# A nanobody against an Ig-like domain: reading the interface through mutations

The target, an Ig-like domain-containing protein: MAKTAKQRKRSMAGFVGANGGTPLAPENSAAPEVTGTAQVGEELTASAGTWTGRPAPSLSYQWNRDGEPISGATANTYEPIEDDVGSPLTVTVTAANWSGTAAETSDPTANVAAAA

The starting nanobody: DVQLVESGGGLVNPGGSLRLSCAASGRSISNKIMGWFRQAPGKEREFVVAITWSGKTTDAVSLEGRFTISRDNAKNTVYLQINSLRPEDTAVYYCASLRPTGYRFGKDESDYEYWGQGTLVTVSS

In silico complex, binder last:
């Protein structure tokens, strides 16, 4: 028999960190996705993907031009510009909580087309 | 989640050429920036070359353009063409994928998250 199996004083609150309260670092179970038309002047939208973690992690975004972070492009939407033409775009979502951080990058879009 | 397996290593004569393959499984590498590193006996693992998913590349300047990376996303595979082989190119060659937050052409091994087991290239002296 476990020595302290029957009580709150068996360190239920402090015991082994309690199963439901154990801190968990973020992990990704479904990648972020980009929707919209990859074309100058058209708005792209990032879905965050699916993340686990305790406490629930905070999410942040970074849009990338063929793997190069686009300075200032940190919203969950992005409107391609002329410099993007010919490059695929991705979004990296970073999840963070007290226990750690994790990141995942979307599949690339088609190469950005010039304005219509 | 990505498993990388290098192949194509072996013994070659100086001045020869060799093509290494890095087959990926578990997940597609189409959204990964991929690189090659090498480790000569008694040395630290060093950057050789990397490629974005659009096909842009960078290599270590000291290799004088003798190393060319390419990718075939349909086969989930990355290749390394090594030309004009020299005895100092003798090393274990490793394929690796860049971390999601890594610098586009990161040259430090800490920038890369998944690694293969390596394939040995020996250039006779």

The site combined the target's strand residues Asn64, Thr90, Thr92, Glu104 and Thr105 with loop residues Asp66 to Pro69, Gly86 to Pro88, Ser106 and Pro108. Numbering runs sequentially along each chain, without an antibody numbering scheme.

All structures and binding effects described here were computed, not measured. Every mutation was in the nanobody, and each mutant was compared with the parent sequence, the best design up to that point.

## CDR2 and the target's Asp66

The first mutant combined Ile33 to Leu, Thr52 to Ala and Ser54 to Asn. Ile33 had grazed target Gly67, while Thr52 and Ser54 hydrogen-bonded to target Asp66. The combination was predicted to be strongly deleterious. No reliable pose emerged, perhaps because both hydroxyls facing the carboxylate were gone.

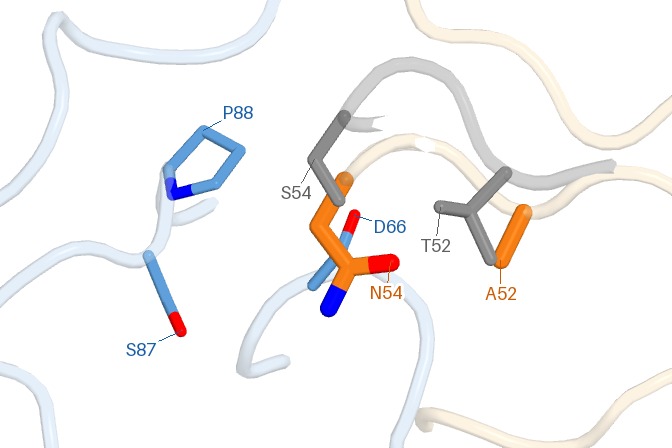
Ser54 to Asn and Thr52 to Ala are overlaid on the parent pose near target Asp66, Ser87 and Pro88, with old side chains gray, new ones orange and target residues blue. Each close-up shows one of several predicted models, with close polar atoms joined by dashes; the description keeps to bonds found in a majority of the models.

Ser54 to Asp was then paired with Pro100 to Leu. Besides bonding to Asp66, the serine had rested on target Pro88, and the proline lay against target Ala103 and Glu104. This mutant ranked far lower and could not be placed confidently. An aspartate facing Asp66 would plausibly be repelled.

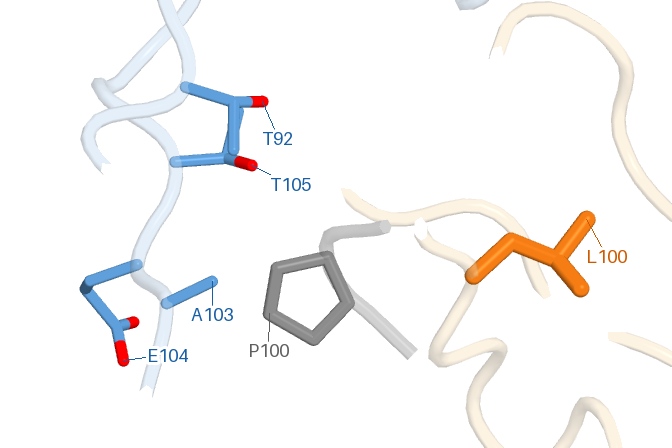
Pro100 to Leu is overlaid on the parent pose beside target Thr92, Ala103, Glu104 and Thr105.

Pro100 to Leu was also tried with Trp53 to Pro, replacing a ring that covered target Asp66, Gly67, Thr90 and Pro108. The predicted effect was severely deleterious, with no dependable pose. Proline may have distorted CDR2, although the CDR3 mutation could also have been responsible.

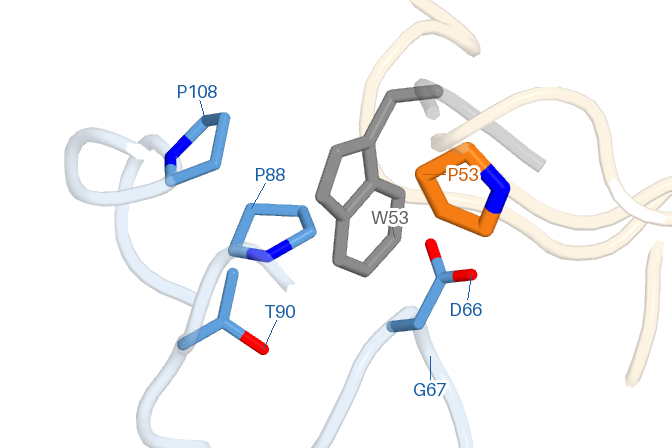
Trp53 to Pro is shown with target Asp66, Gly67, Pro88, Thr90 and Pro108.

Ser54 to Gly and Thr101 to Val altered one partner of target Asp66 and a residue that only brushed target Thr94 and Ala103. The mutant ranked lower, and its placement was uncertain. Glycine lacks serine's hydroxyl and may also have loosened the loop.

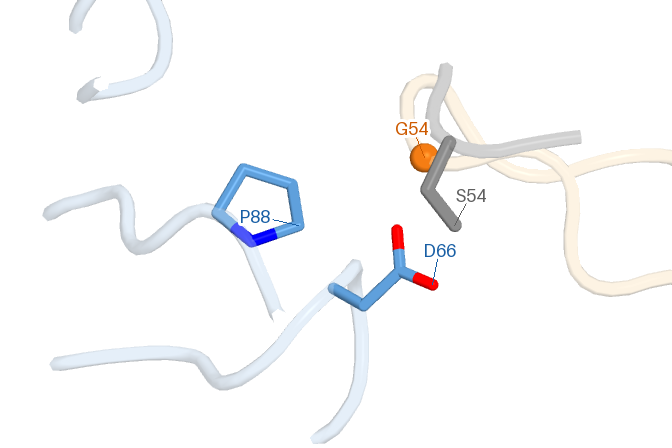
Ser54 to Gly is shown beside target Asp66 and Pro88.

Next came Trp53 to Leu, at the broad contact spanning target Asp66 to Pro108, with Tyr103 to Phe, where the tyrosine skimmed target Glu68. The pair was predicted to be strongly beneficial and was carried forward. Leu53 made a backbone hydrogen bond to Asp66 and packed against it and Pro88, while Phe103 had no persistent contact.

Nanobody Asn31 gained a hydrogen bond to the target's Ser106 backbone, and Ile33 settled onto target Gly67. In exchange, nanobody Arg104 lost its bonds to Asp66, and Pro100 left target Glu104. The smaller leucine may have let the loops seat better, but neither mutation was tested alone.

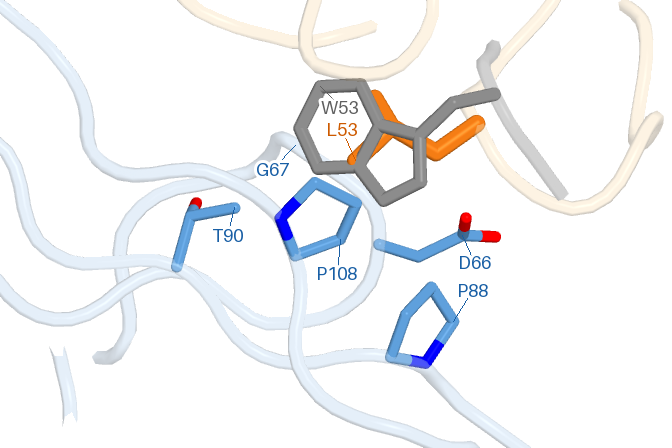
Trp53 to Leu is shown among target Asp66, Gly67, Pro88, Thr90 and Pro108.

On the new parent sequence, Ser30 to Thr accompanied Thr52 to Val and Ser54 to Asp. Ser30 had lightly touched target Pro108, and the other two hydrogen-bonded to target Asp66. The mutant ranked much lower, without a credible pose. Valine keeps threonine's shape but cannot donate a side-chain hydrogen bond, and aspartate probably brought like charges together.

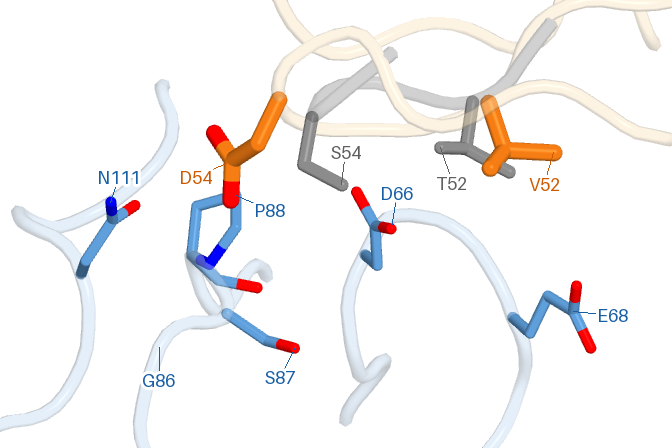
Thr52 to Val and Ser54 to Asp are overlaid on the parent pose near target Asp66, Glu68, Ser87 and Pro88.

## The surface around the target's Pro88 and Pro108

Ser30 to Ala, at the edge of target Pro108, was combined with Leu53 to Phe, where leucine sat on target Asp66 and Pro88. The prediction was strongly deleterious. Phe53 kept the backbone bond and reached target Gly67 and Thr90, and nanobody Arg104 regained its bond to the Asp66 backbone, but Asn31 lost its bond to target Ser106. This resembled the tryptophan arrangement, suggesting that an aromatic ring seated the nanobody less well.

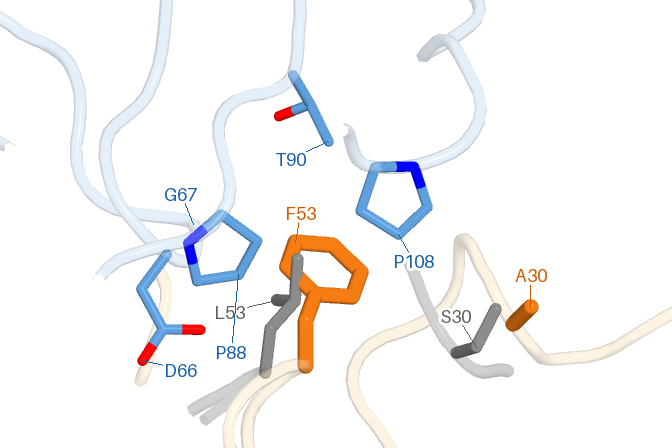
Leu53 to Phe and Ser30 to Ala are shown with target Asp66, Gly67, Pro88, Thr90 and Pro108.

Leu53 to Met changed the same contact, this time with Gly102 to Leu, where the glycine had just reached target Pro69. The mutant ranked far lower and had no well-defined pose. Methionine's flexibility or new bulk in CDR3 could have been the cause.

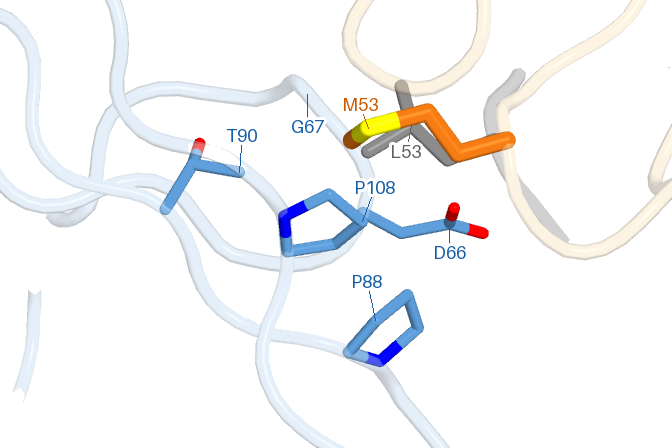
Leu53 to Met is shown against target Asp66, Gly67, Pro88, Thr90 and Pro108.

Leu53 to Phe returned alongside Arg99 to Lys, whose arginine had no lasting target contact. A heavily deleterious effect was predicted, and the pose was unresolved. This again hinted that a ring fitted poorly at position 53, though Arg99 may have supported CDR3.

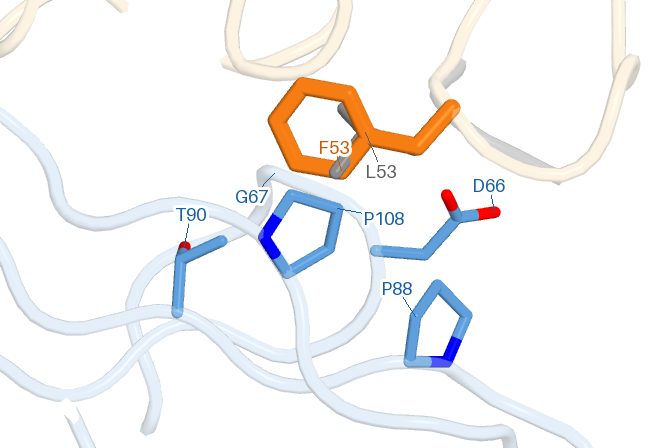
Leu53 to Phe is shown near target Asp66, Gly67, Pro88, Thr90 and Pro108.

Another mutant carried Ser30 to Val, Ile33 to Leu and Lys56 to Tyr. Ile33 had packed on target Gly67, Ser30 had grazed target Pro108, and Lys56 had brushed target Asp66 and Ser87. It ranked much lower. The pose shifted: Val30 pressed on Pro108, Leu33 drew back from Gly67, and Tyr56 only skimmed Asp66. Extra packing at the rim apparently did not offset the displacement.

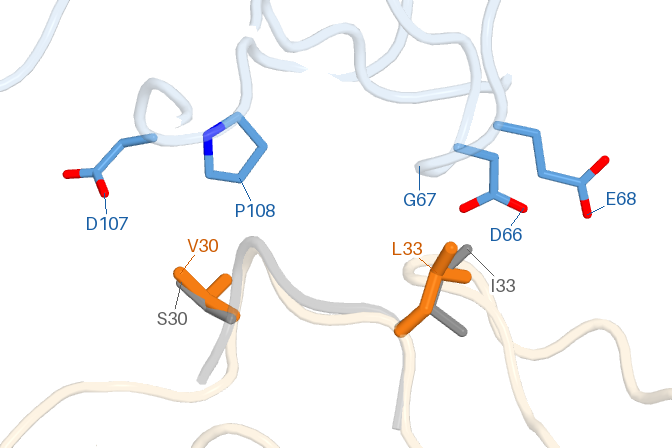
Ile33 to Leu and Ser30 to Val are shown with target Asp66, Gly67, Glu68, Asp107 and Pro108.

Asn31 to Val came with Thr101 to Ala and Gly102 to Leu. The asparagine had hydrogen-bonded to the backbone of target Thr105 and Ser106, whereas the other two made only glancing contacts. The set was predicted to be highly deleterious, with no trustworthy pose. Valine cannot replace the amide's bonds, which may explain part of the loss.

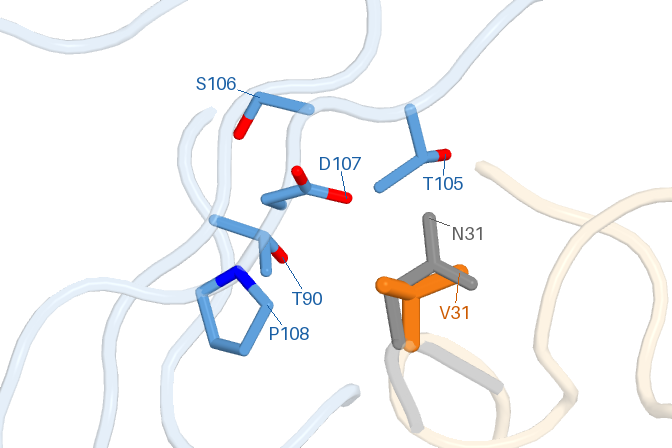
Asn31 to Val is shown beside target Thr105, Ser106, Asp107 and Pro108.

## CDR3 and the target's Glu68

Three CDR3 mutations followed: Arg104 to Ile, Phe105 to Arg and Glu113 to Asp. Arg104 had formed a salt bridge with target Glu68, Phe105 had brushed that residue, and Glu113 had no stable contact. This mutant ranked higher and became the parent sequence.

Ile104 packed against Glu68 and bonded to it through the backbone, and Ile33 now reached it too. Arg105 only grazed it, and Asp113 made no steady contact. Close packing and a backbone bond may have been worth more than a flexible salt bridge, with Arg105 keeping positive charge nearby, but the three effects were not separated.

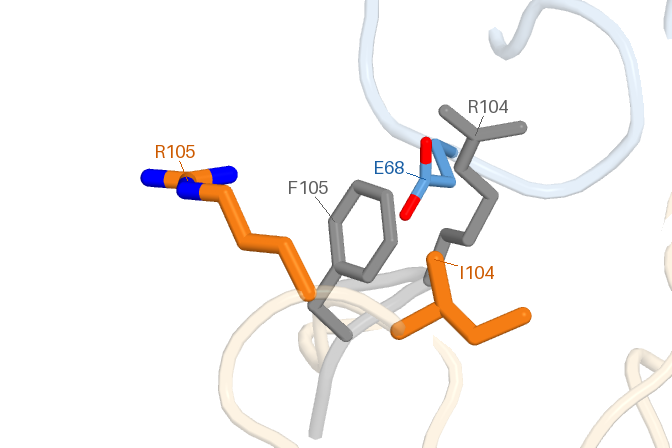
Arg104 to Ile and Phe105 to Arg are shown beside target Glu68.

Ser30 to Thr and Gly102 to Ser enlarged residues lightly touching target Pro108 and Pro69, respectively. The pair was predicted to be deleterious. Both contacts stayed marginal, but target Glu68 lost its packing with Ile33 and its backbone bond with Ile104. A side chain at position 102 may have reshaped CDR3.

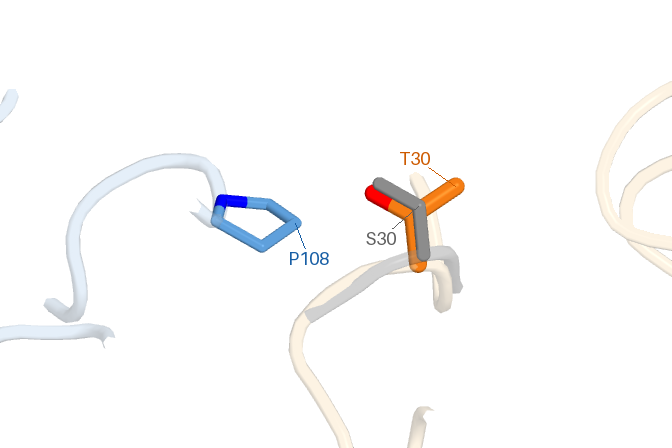
Ser30 to Thr is shown next to target Pro108.

Ser30 to Phe, beside target Pro108, was joined by Leu53 to Met, where leucine now covered target Asp66, Gly67 and Pro88. The mutant ranked far lower. Phe30 lay on target Asp107 and Pro108, and Met53 traded Gly67 for Thr90. Across the interface, Ile33 left Glu68, Phe103 left Pro69, and Ile104 lost its backbone bond, as though added bulk on one side had lifted the other.

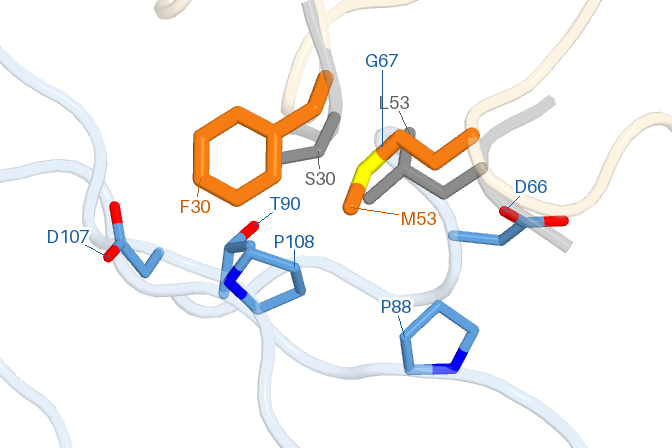
Leu53 to Met and Ser30 to Phe are shown with target Asp66, Pro88, Thr90, Asp107 and Pro108.

Leu53 to Met was also paired with Phe103 to Tyr, whose phenylalanine by now packed on target Glu68 and Pro69. The computed effect was strongly deleterious. Met53 reached Pro108 instead of Gly67, Tyr103 kept only Pro69, and Ile33 lost Glu68. A looser hold on this target loop was the likely cost.

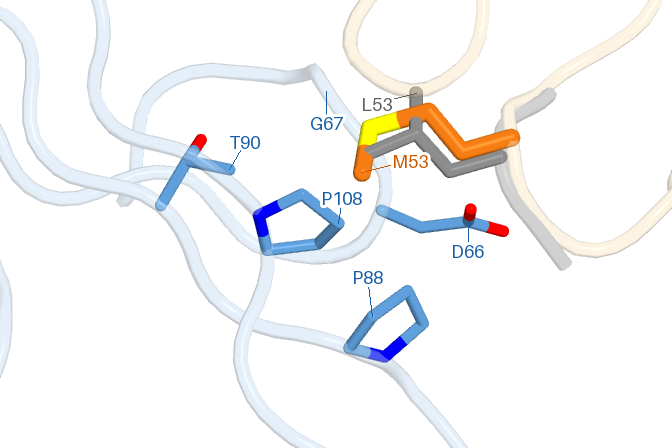
Leu53 to Met is shown among target Asp66, Gly67, Pro88, Thr90 and Pro108.

Arg27 to Ala and Ile104 to Leu addressed opposite ends of the site: Arg27 had a salt bridge with target Glu104, and nanobody Ile104 held target Glu68. The mutant ranked much lower and could not be positioned reliably. Losing the charge pair was a plausible cause, although leucine's different branching may have contributed.

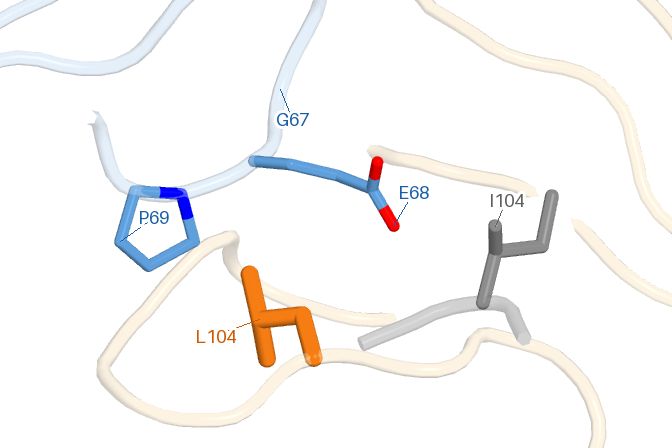
Ile104 to Leu is overlaid on the parent pose beside target Gly67, Glu68 and Pro69.

## Packing over the target's Gly67

Ile33 to Val shortened a side chain lying on target Gly67 and Glu68, and Thr101 to Ser trimmed one with no regular contact. The pair was predicted to be beneficial and was kept. Val33 retained only Gly67, while Ser101 lightly touched target Pro69. These contacts did not explain the gain.

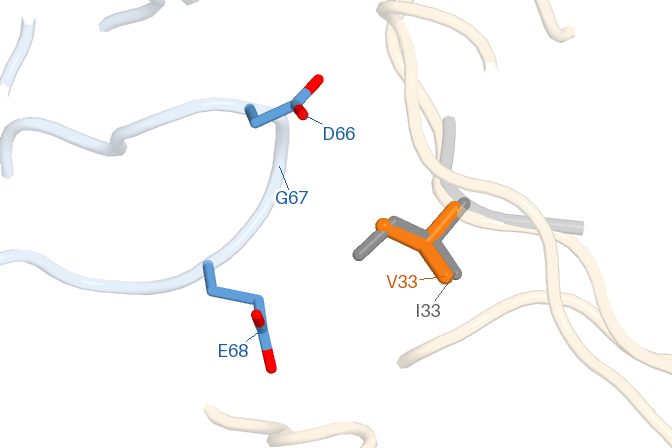
Ile33 to Val is shown with target Asp66, Gly67 and Glu68.

Val33 to Ile and Ser101 to Thr reversed those mutations, together with Leu53 to Gly, which removed the side chain over target Asp66, Gly67 and Pro88. The mutant ranked far lower, with no convincing pose. It differed from the previous parent sequence only at position 53, which pointed to leucine's packing as important for holding the pose.

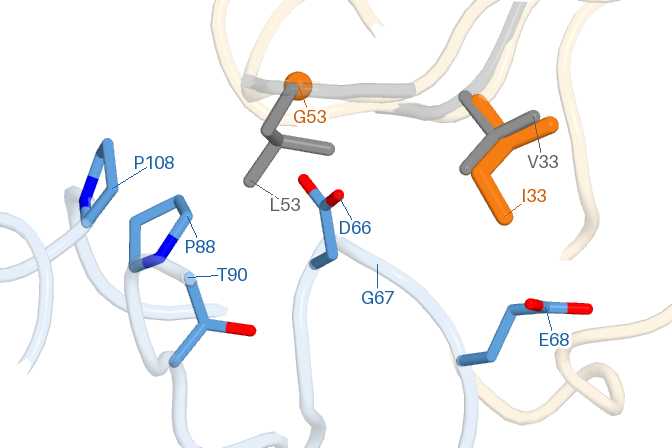
Leu53 to Gly and Val33 to Ile are overlaid on the parent pose near target Asp66, Gly67, Glu68 and Pro88.

## What the target wants from a binder

The best design carried Ile33 to Val, Trp53 to Leu, Thr101 to Ser, Tyr103 to Phe, Arg104 to Ile, Phe105 to Arg and Glu113 to Asp. It ranked far higher than the start, with a confidently modelled interface.

Its sequence: DVQLVESGGGLVNPGGSLRLSCAASGRSISNKVMGWFRQAPGKEREFVVAITLSGKTTDAVSLEGRFTISRDNAKNTVYLQINSLRPEDTAVYYCASLRPSGFIRGKDESDYDYWGQGTLVTVSS

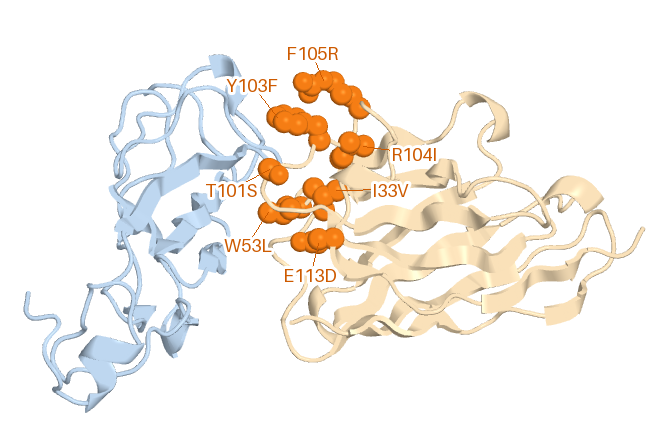
The final complex is shown with the target pale blue, the nanobody pale orange and the side chains that differ from the start as orange spheres.

The predictions favored a close fit around the target's Asp66 to Pro69 loop. Small hydroxyl side chains at nanobody Thr52 and Ser54 bonded to Asp66, and the branched, nonpolar Leu53 between them added a backbone bond and packing. Nanobody Val33 covered Gly67, Phe103 lay on Glu68 and Pro69, and Ile104 held Glu68. In CDR1, the positive Arg27 paired with target Glu104, and the amide of Asn31 bonded to the backbone of target Thr105 and Ser106.

The predictions disfavored designs that lost those polar partners, put an acid at nanobody position 54, enlarged Ser30 or Gly102, or had an aromatic, methionine, proline or glycine at position 53. Because mutations came in groups, most of these preferences remained inferences. Added contacts at the rim did not help when the hold on the central loop weakened.